# Changing an antibody Fv against RsfS

The target was the ribosomal silencing factor RsfS from Chloroflexota, possibly a single domain of the protein. The binder was an antibody Fv, numbered here sequentially along each chain. Every structure and binding effect described was predicted by computation, not measured.

Target sequence: MEGLELARKAVEIASDKQANNIVLLDVRELCSFADYFVICEGESARQIRTINDEIEKELKKEGVLPHHREGGTDSGWLLLDYSDVIVHIFGAAEREYYNLDELWQDAKTVLSIQ

Starting design: VH: QITLKESGPTLVKPTQTLTLTCTVSGFSVEFSIFNWIRQPPGKALEWLGVILRLGMEGYNAAFMSRLTITKDNSKNQVVLTMNNMDPVDTATYYCAREGPSPPQGNNLYWGQGTLVTVSS VL: DIQMTQSPSSLSASVGDRVTITCKASQDISKYLAWYQQKPGKAPKLLIYDASTRETGVPDRFSGSGYGTDFTFTISSLQPEDIATYFCQQGKKLEMTFGQGTKLEIK

A model of the two together, with the target as the first chain:
């Protein structure tokens, strides 16, 4: 499973777990450490944990494991590092604060789901 | 057990480039969030910029043409570079990390700071 | 830019006094306000975050309240070791801003 295919799968899983405001960004021309960002949010620390765990679980069935992950039990920003694809799962307040959407506003939006 | 220590020159001349290093122990800088903040003598604190997880960065617009913030993951350091120093840039420079859990941005943990004097 | 206006700029009080410092934001910052103590020659130390939550190890005499634009920091019974400058910081936006500080002295 390659970069864009992996990113689209992560979007599908996040959508199935009712993540809000899902965005897939192509950052290849702006970023040295990744090709795609998947950015989404949940309404609670529990929901963002559930989204994170489901993405890991479903990708593991495809033989895909993250190289790294960040975010503790009650964190408002969980991160899954699949090398070419970085998945960012935020609480709503944390998404507004860090505002990666604006920071990467010059990136091509591949897809967006409310 | 988590420590942040700023180091670098204490005296620079006008027009020179300042490089400050924040050495971090107790956790990895790669996936942590660090701010550089300065305090001119007797004046209010000024935010300079932030480096986010994986090296994503943001700068105060007033300084962005002169600032670069980077991470050196191999040395577990955060580095501030500030070009074209002027006597008005004389200040104590702090690195500060965001706390490990919510809330974001309003729970900073500061290093001890380093005074940088800019004069002939 | 979110401006933080802090008052008073200096304050003199006796041991045991109740001390109150205010901070006003130029726009709604919800609960995202921190209070710091800075002793002479030292780094700032976090006391209160999320407007009213005490950091671990901070004595009960320190408290904060407020929401939106108007915030209050209180020392219920001033102690000699509380001599410091106190300042607020908004964390609503990534570009953080600080109050100008309140220098607290003991009479």
């Amino acid at each position: 499973m390659e970069g864009l295919e992996l990113a689209r799968k992560a979007v599908e899983i996040a959508s199935d777990k009712q993540a809000n405001n899902i965005v897939l960004l192509d950052v290849r021309e702006l970023c040295s450490f990744a090709d795609y960002f998947v950015i989404c949010e949940g309404e609670s620390a529990r929901q963002i944990r559930t989204i994170n765990d489901e993405i890991e679980k479903e990708l593991k069935k495809e033989g895909v494991l993250p190289h790294h992950r960040e975010g503790g039990t009650d964190s408002g920003w969980l991160l899954l590092d699949y090398s070419d694809v970085i998945v960012h799962i935020f609480g709503a307040a944390e998404r507004e604060y860090y505002n990666l959407d604006e920071l990467w506003q010059d990136a091509k939006t591949v897809l967006s789901i409310q | 057990q988590i420590t942040l220590k700023e180091s670098g020159p204490t005296l620079v001349k006008p027009t020179q480039t300042l490089t400050l290093t924040c050495t971090v122990s107790g956790f990895s800088v790669e996936f942590s969030i660090f701010n550089w903040i300065r305090q001119p003598p007797g004046k209010a604190l000024e935010w300079l910029g932030v480096i986010l997880r994986l090296g994503m960065e943001g700068y105060n617009a007033a300084f962005m043409s002169r600032l670069t913030i980077t991470k050196d993951n191999s040395k577990n350091q955060v580095v501030l570079t500030m070009n074209n120093m002027d006597p008005v840039d004389t200040a104590t420079y702090y690195c500060a990390r965001e706390g490990p859990s919510p809330p974001q941005g309003n729970n900073l943990y500061w290093g001890q700071g380093t005074l940088v004097t800019v004069s002939s | 830019d979110i401006q933080m206006t802090q008052s008073p700029s200096s304050l003199s009080a006796s041991v045991g006094d109740r001390v109150t410092i205010t901070c006003k934001a130029s726009q709604d910052i919800s609960k995202y306000l921190a209070w710091y103590q800075q002793k002479p020659g030292k780094a700032p130390k976090l006391l209160i975050y999320d407007a009213s939550t005490r950091e671990t190890g901070v004595p009960d005499r320190f408290s904060g309240s407020g929401y939106g634009t108007d915030f209050t920091f209180t020392i219920s019974s001033l102690q000699p070791e509380d001599i410091a400058t106190y300042f607020c910081q908004q964390g609503k936006k990534l570009e953080m801003t600080f109050g100008q500080g309140t220098k607290l002295e003991i009479k």

The target site combined strand residues (H68, E70, W77, L79, D81, I86), helical residues (including E96, Y97, Y98, L100 and W104), and loops carrying F33 and D74 to G76. Each mutant was made from the best design so far, called the working design, and compared with it.

Mutant 1. Heavy-chain F31Q + Q104Y came with light-chain K93I. The phenylalanine had rested on target H68 and E70 and the glutamine on target Y97, which the lysine only grazed. The combination was predicted to be very harmful. No reliable pose emerged, leaving the cause unclear, though losing an aromatic contact may have contributed.

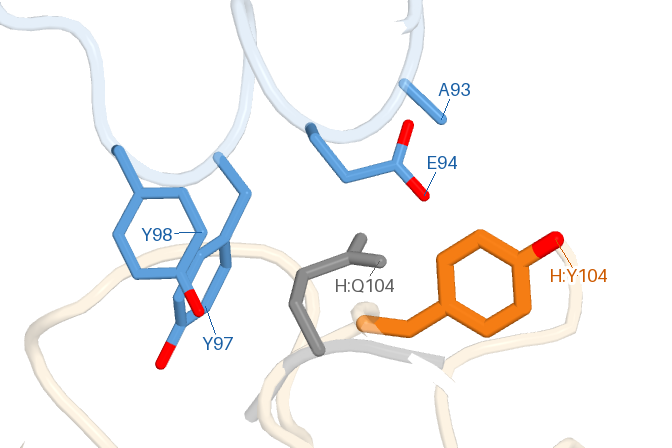
Heavy-chain Q104Y is overlaid on the earlier pose near target Y97 and Y98, with the old side chain gray, the new one orange and target residues blue. Each close-up shows one of several predicted models, with close polar atoms joined by dashes; the text goes by what most predictions agree on, which may be fewer bonds.

Mutant 2. Heavy-chain I33M + P102F replaced an isoleucine lying against target W77 and Y98 and a proline with no lasting contact. The pair was predicted to be harmless but no improvement, and was not kept. The methionine touched only target Y98, while the phenylalanine reached target D74 and S75. Heavy-chain P103 gained packing, but heavy-chain E98 lost its hydrogen bonds to target Y97 and Y98, so gains and losses may have cancelled.

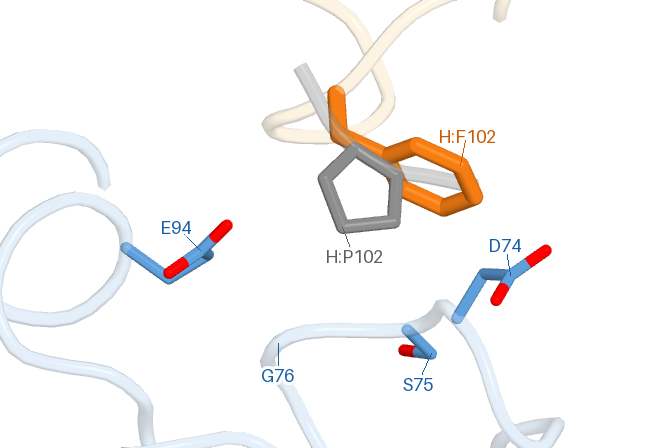
Heavy-chain P102F is shown with target D74, S75, G76 and E94.

Mutant 3. Light-chain G91F + K93W put aromatic rings at positions that had only brushed target Y97. It underperformed badly in silico and could not be placed with confidence. Crowding in the light-chain loop was one possible cause.

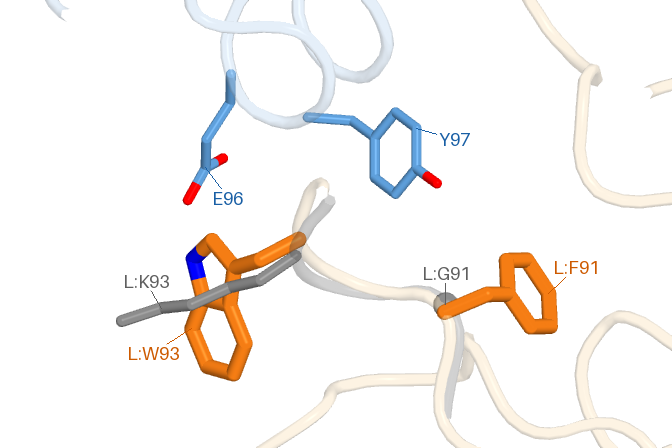
Light-chain G91F + K93W is overlaid on the earlier pose beside target E96 and Y97.

Mutant 4. Heavy-chain L54Y + P102V changed a leucine nestled among target F33, L79 and I86, and a proline without a steady partner. This was predicted to stabilize the complex greatly, and it became the working design. The tyrosine kept the leucine's packing and added a hydrogen bond to target D81, while the valine made no stable contact. Tyrosine plausibly suited a hydrophobic patch with an acidic rim, although neither change was tested alone.

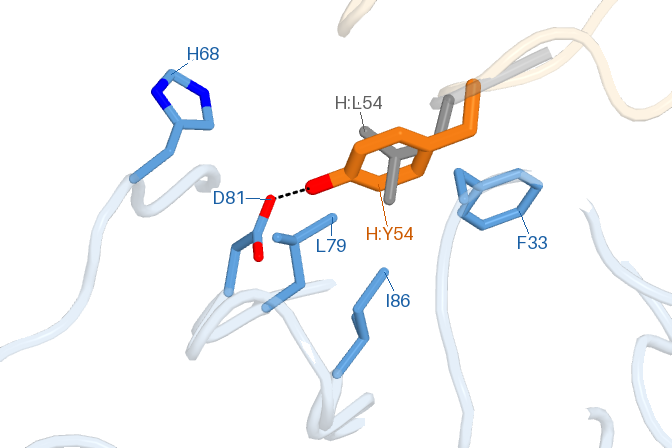
Heavy-chain L54Y is shown among target F33, L79, D81 and I86.

Mutant 5. Heavy-chain R53I + E98I removed charged side chains. The arginine had lain on target E70 and W77 and hydrogen-bonded to the latter's backbone; the glutamate had packed against and hydrogen-bonded to target Y98. Strong destabilization was predicted. Heavy-chain I53 packed against target W77 and L79, but heavy-chain I98 hardly reached the target. An isoleucine side chain cannot form hydrogen bonds, which probably mattered at one or both positions.

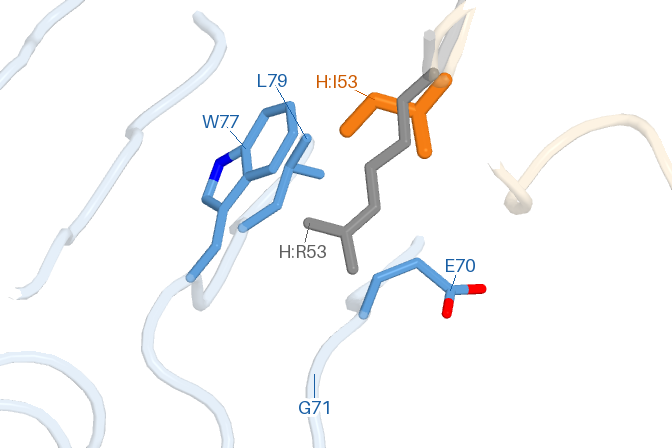
Heavy-chain R53I is shown with target E70, W77 and L79.

Mutant 6. Heavy-chain V102N accompanied light-chain Y32M + L94I. The valine had no regular contact, the tyrosine had touched target A93, and the leucine had leaned on target Y97 and Y98. In silico, the mutant underperformed by a wide margin. The Fv sat differently, with light-chain M32 on target E43 and S44, and light-chain I94 by target A45, R46, T73 and D74. The move suggested that the original light-chain contacts helped set the orientation.

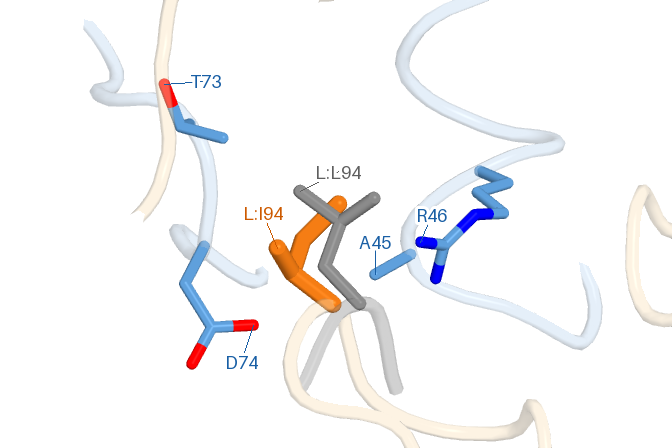
Light-chain L94I is shown near target A45, R46, T73 and D74, with the old binder overlaid on the new pose.

Mutant 7. Light-chain G91Y + K93Q altered residues at the fringe of target Y97. The changes were predicted to be severely harmful, and no dependable pose was found. As in mutant 3, a ring may not have fitted in place of glycine, but the lysine was lost both times too.

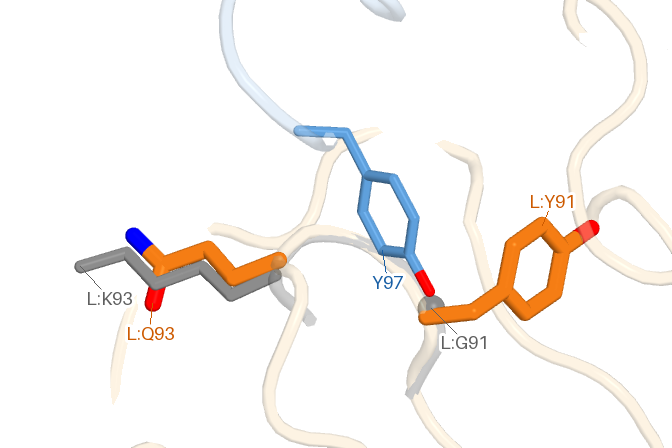
Light-chain G91Y + K93Q is overlaid on the earlier pose beside target Y97.

Mutant 8. Heavy-chain F31W + light-chain K93F enlarged the ring lying on target H68 and E70 and replaced the lysine skimming target Y97. The pair was predicted to destabilize the complex greatly. Both new residues kept those contacts, but the pose shifted: heavy-chain M56 left target F33 and L103, and heavy-chain E98 stopped packing against target Y98. Either change could have caused these distant losses.

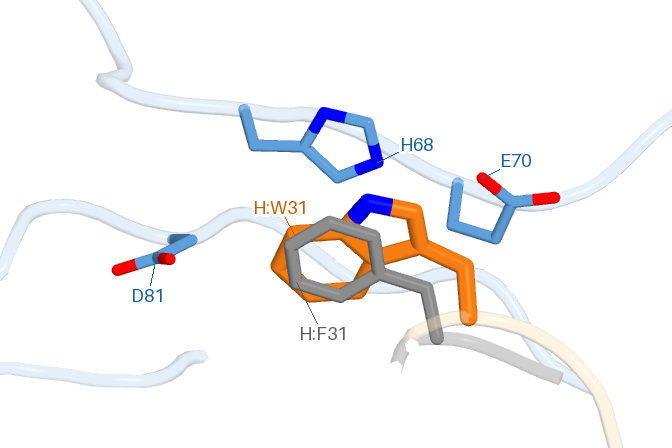
Heavy-chain F31W is shown with target H68, E70 and D81.

Mutant 9. Heavy-chain F31I + I33E + G105I changed the phenylalanine on target H68 and E70, the isoleucine on target W77 and Y98, and a glycine just reaching target Y97. It heavily underperformed in silico, with no trustworthy pose. Burying a charged glutamate against aromatic rings was a plausible cost, though inseparable from the other changes.

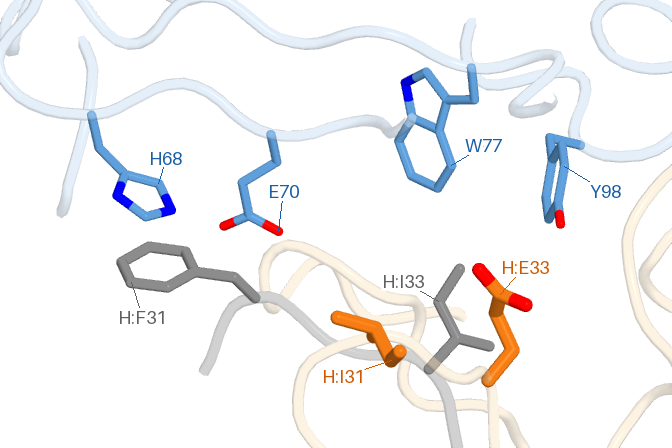
Heavy-chain F31I + I33E is shown with target H68, E70, W77 and Y98.

Mutant 10. Heavy-chain R53P + light-chain K93S replaced the arginine bonded to the target W77 backbone and the lysine near target Y97. The predicted effect was very harmful. Proline still touched target W77 but offered no hydrogen bond, and heavy-chain M56 and E98 lost some packing. Together with mutant 5, this suggested that the arginine's bond mattered, although neither mutant isolated it.

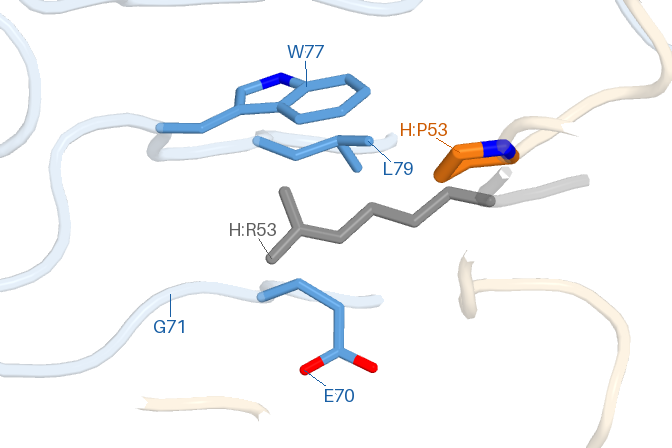
Heavy-chain R53P is shown with target E70, G71, W77 and L79.

Mutant 11. Heavy-chain G105N + light-chain K93R changed residues that each made only glancing contact with target Y97. The complex was predicted to be much less stable. The asparagine now packed against that tyrosine, the arginine stayed marginal, and heavy-chain M56 lost target L103. These small differences did not explain so large an effect.

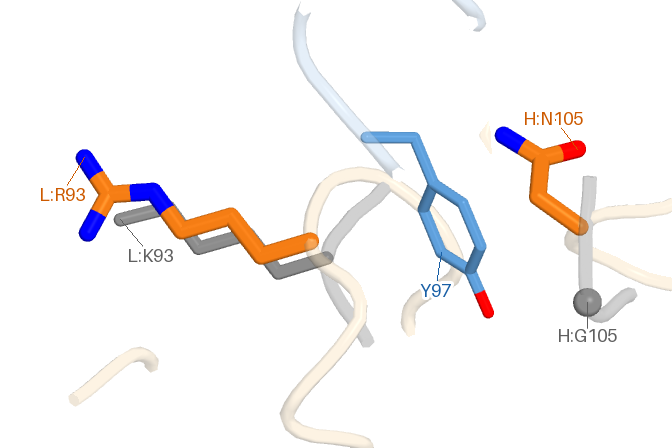
Heavy-chain G105N + light-chain K93R is shown around target Y97.

Mutant 12. Light-chain K93T + L94V shortened the lysine bordering target Y97 and the leucine resting on target Y97 and Y98. This mutant underperformed sharply in silico, and its placement was uncertain. Both new side chains branch close to the backbone, which might have altered the loop or reduced its reach.

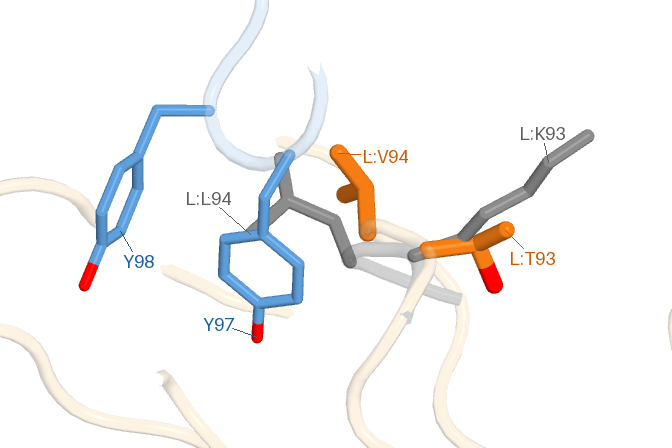
Light-chain K93T + L94V is overlaid on the earlier pose near target Y97 and Y98.

Mutant 13. Heavy-chain F31W + S101T + P103G changed the ring on target H68 and E70, plus a serine and a proline without consistent contacts. The set was predicted to be helpful and became the working design. The tryptophan kept the packing and hydrogen-bonded to target H68, the threonine brushed target D74 and S75, and the glycine backbone bonded to target Y98. Removing proline may have let the loop settle closer. Since mutant 8 carried the same tryptophan, the accompanying changes evidently mattered.

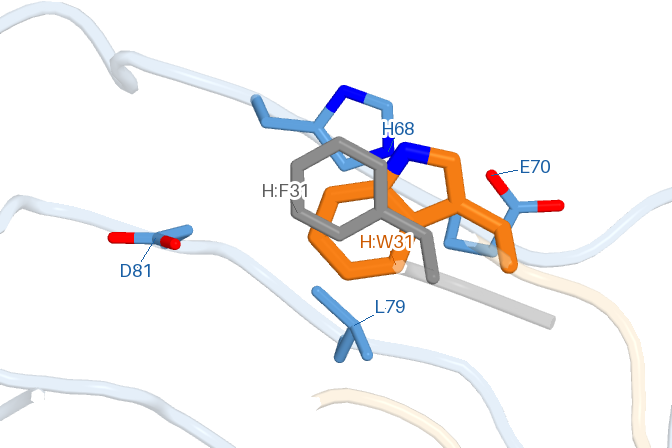
Heavy-chain F31W is shown with target H68, E70, L79 and D81.

Mutant 14. Heavy-chain W31F + I33N reverted the tryptophan bonded to target H68 and replaced the isoleucine against target W77 and Y98. A large destabilization was predicted. The phenylalanine kept the packing without the hydrogen bond, while the asparagine traded packing for a hydrogen bond to target Y98. Alongside mutants 2 and 9, this suggested that heavy-chain position 33 preferred a hydrophobic side chain.

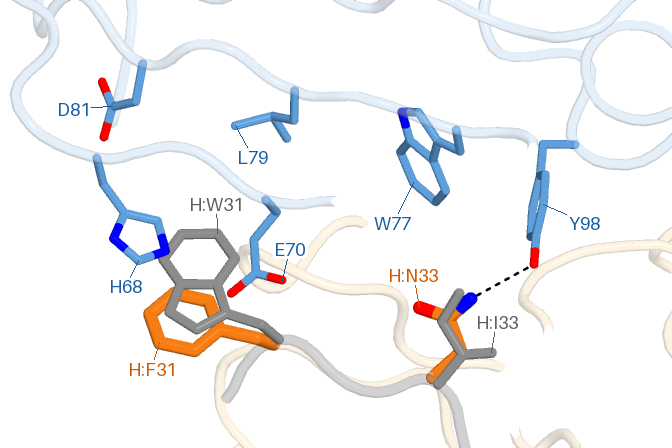
Heavy-chain W31F + I33N is shown with target H68, E70, W77 and Y98.

Mutant 15. Heavy-chain L52M + G105I changed a leucine touching target W77 and Y98 and a glycine whose backbone bonded to target Y97. It outperformed the working design in silico and took its place. The methionine retained target W77, and the isoleucine covered target Y97 and Y98. The backbones of heavy-chain V102 and G103 gained hydrogen bonds to target S75 and G76, while heavy-chain E98 and Q104 lost theirs to target Y97 and A93. Added hydrophobic cover and a closer-fitting loop probably outweighed the losses, though neither change could be credited alone.

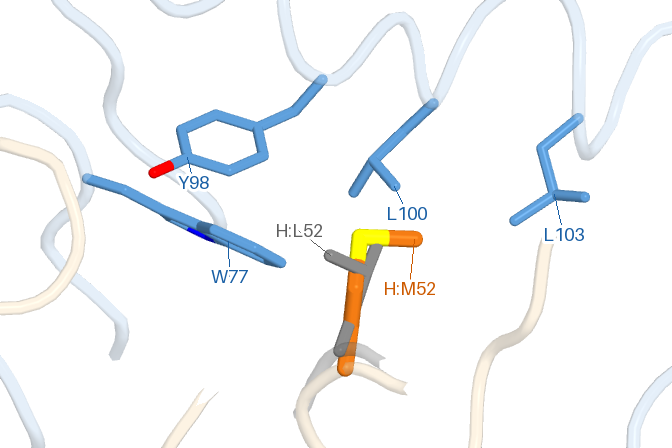
Heavy-chain L52M is shown with target W77, Y98, L100 and L103.

Mutant 16. Heavy-chain P100T came with light-chain G91L + K93S. The proline had no persistent contact, and the other residues had scarcely met target Y97. The combination was predicted to be highly harmful and gave no reliable pose. Disturbing the light-chain loop was again a possible cause, as was loosening the heavy-chain loop.

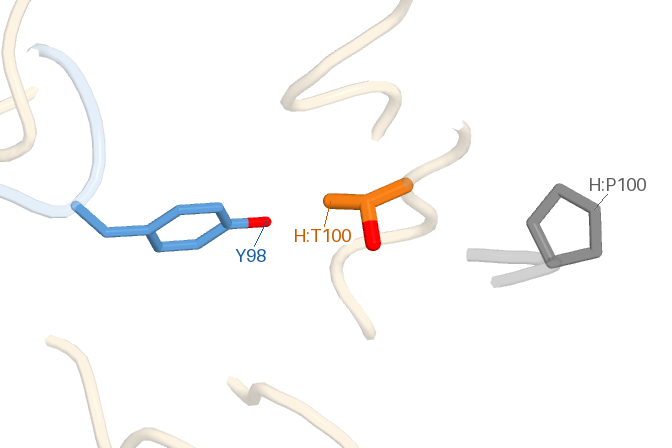
Heavy-chain P100T is overlaid on the earlier pose near target Y98.

The best design overall was mutant 15, carrying heavy-chain F31W + L52M + L54Y + S101T + P102V + P103G + G105I and the original light chain. It far outperformed the starting design in silico, and its interface was predicted with confidence.

Final design: VH: QITLKESGPTLVKPTQTLTLTCTVSGFSVEWSIFNWIRQPPGKALEWLGVIMRYGMEGYNAAFMSRLTITKDNSKNQVVLTMNNMDPVDTATYYCAREGPTVGQINNLYWGQGTLVTVSS VL: DIQMTQSPSSLSASVGDRVTITCKASQDISKYLAWYQQKPGKAPKLLIYDASTRETGVPDRFSGSGYGTDFTFTISSLQPEDIATYFCQQGKKLEMTFGQGTKLEIK

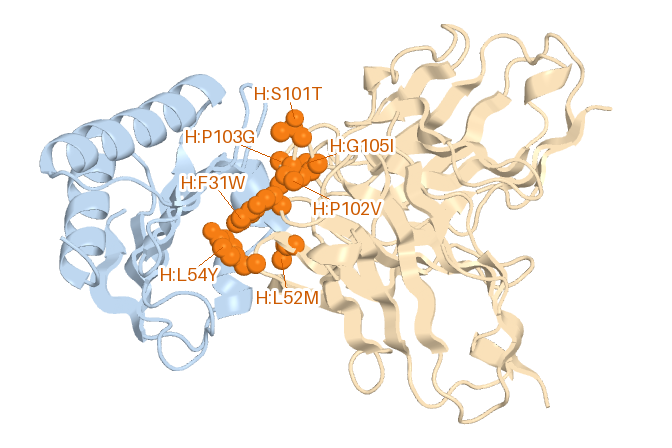
The whole final complex is shown with the target pale blue, the binder pale orange and side chains that differ from the start as orange spheres.

Against the target's strands, the predictions favored packing combined with hydrogen bonding: heavy-chain W31 at target H68, heavy-chain R53 at the target W77 backbone, and heavy-chain Y54 spanning target F33, I86 and D81. They favored hydrophobic side chains at heavy-chain positions 33, 52, 56 and 105 and light-chain position 94, covering the aromatic surface of target W77, Y97, Y98 and W104. Polar support came from heavy-chain E98 at target Y98, a salt bridge from light-chain K92 to target E96, and a heavy-chain loop, with glycine at 103, whose backbone met target S75 and G76.

The predictions disfavored mutants that made heavy-chain position 33 polar, removed heavy-chain R53, enlarged light-chain G91 or replaced light-chain L94. Every mutant that changed light-chain K93 also fared far worse, despite that residue's slight contact, so a position at the edge of the interface was not necessarily free to vary. Because all changes came in combinations, these preferences remained inferences about the individual positions.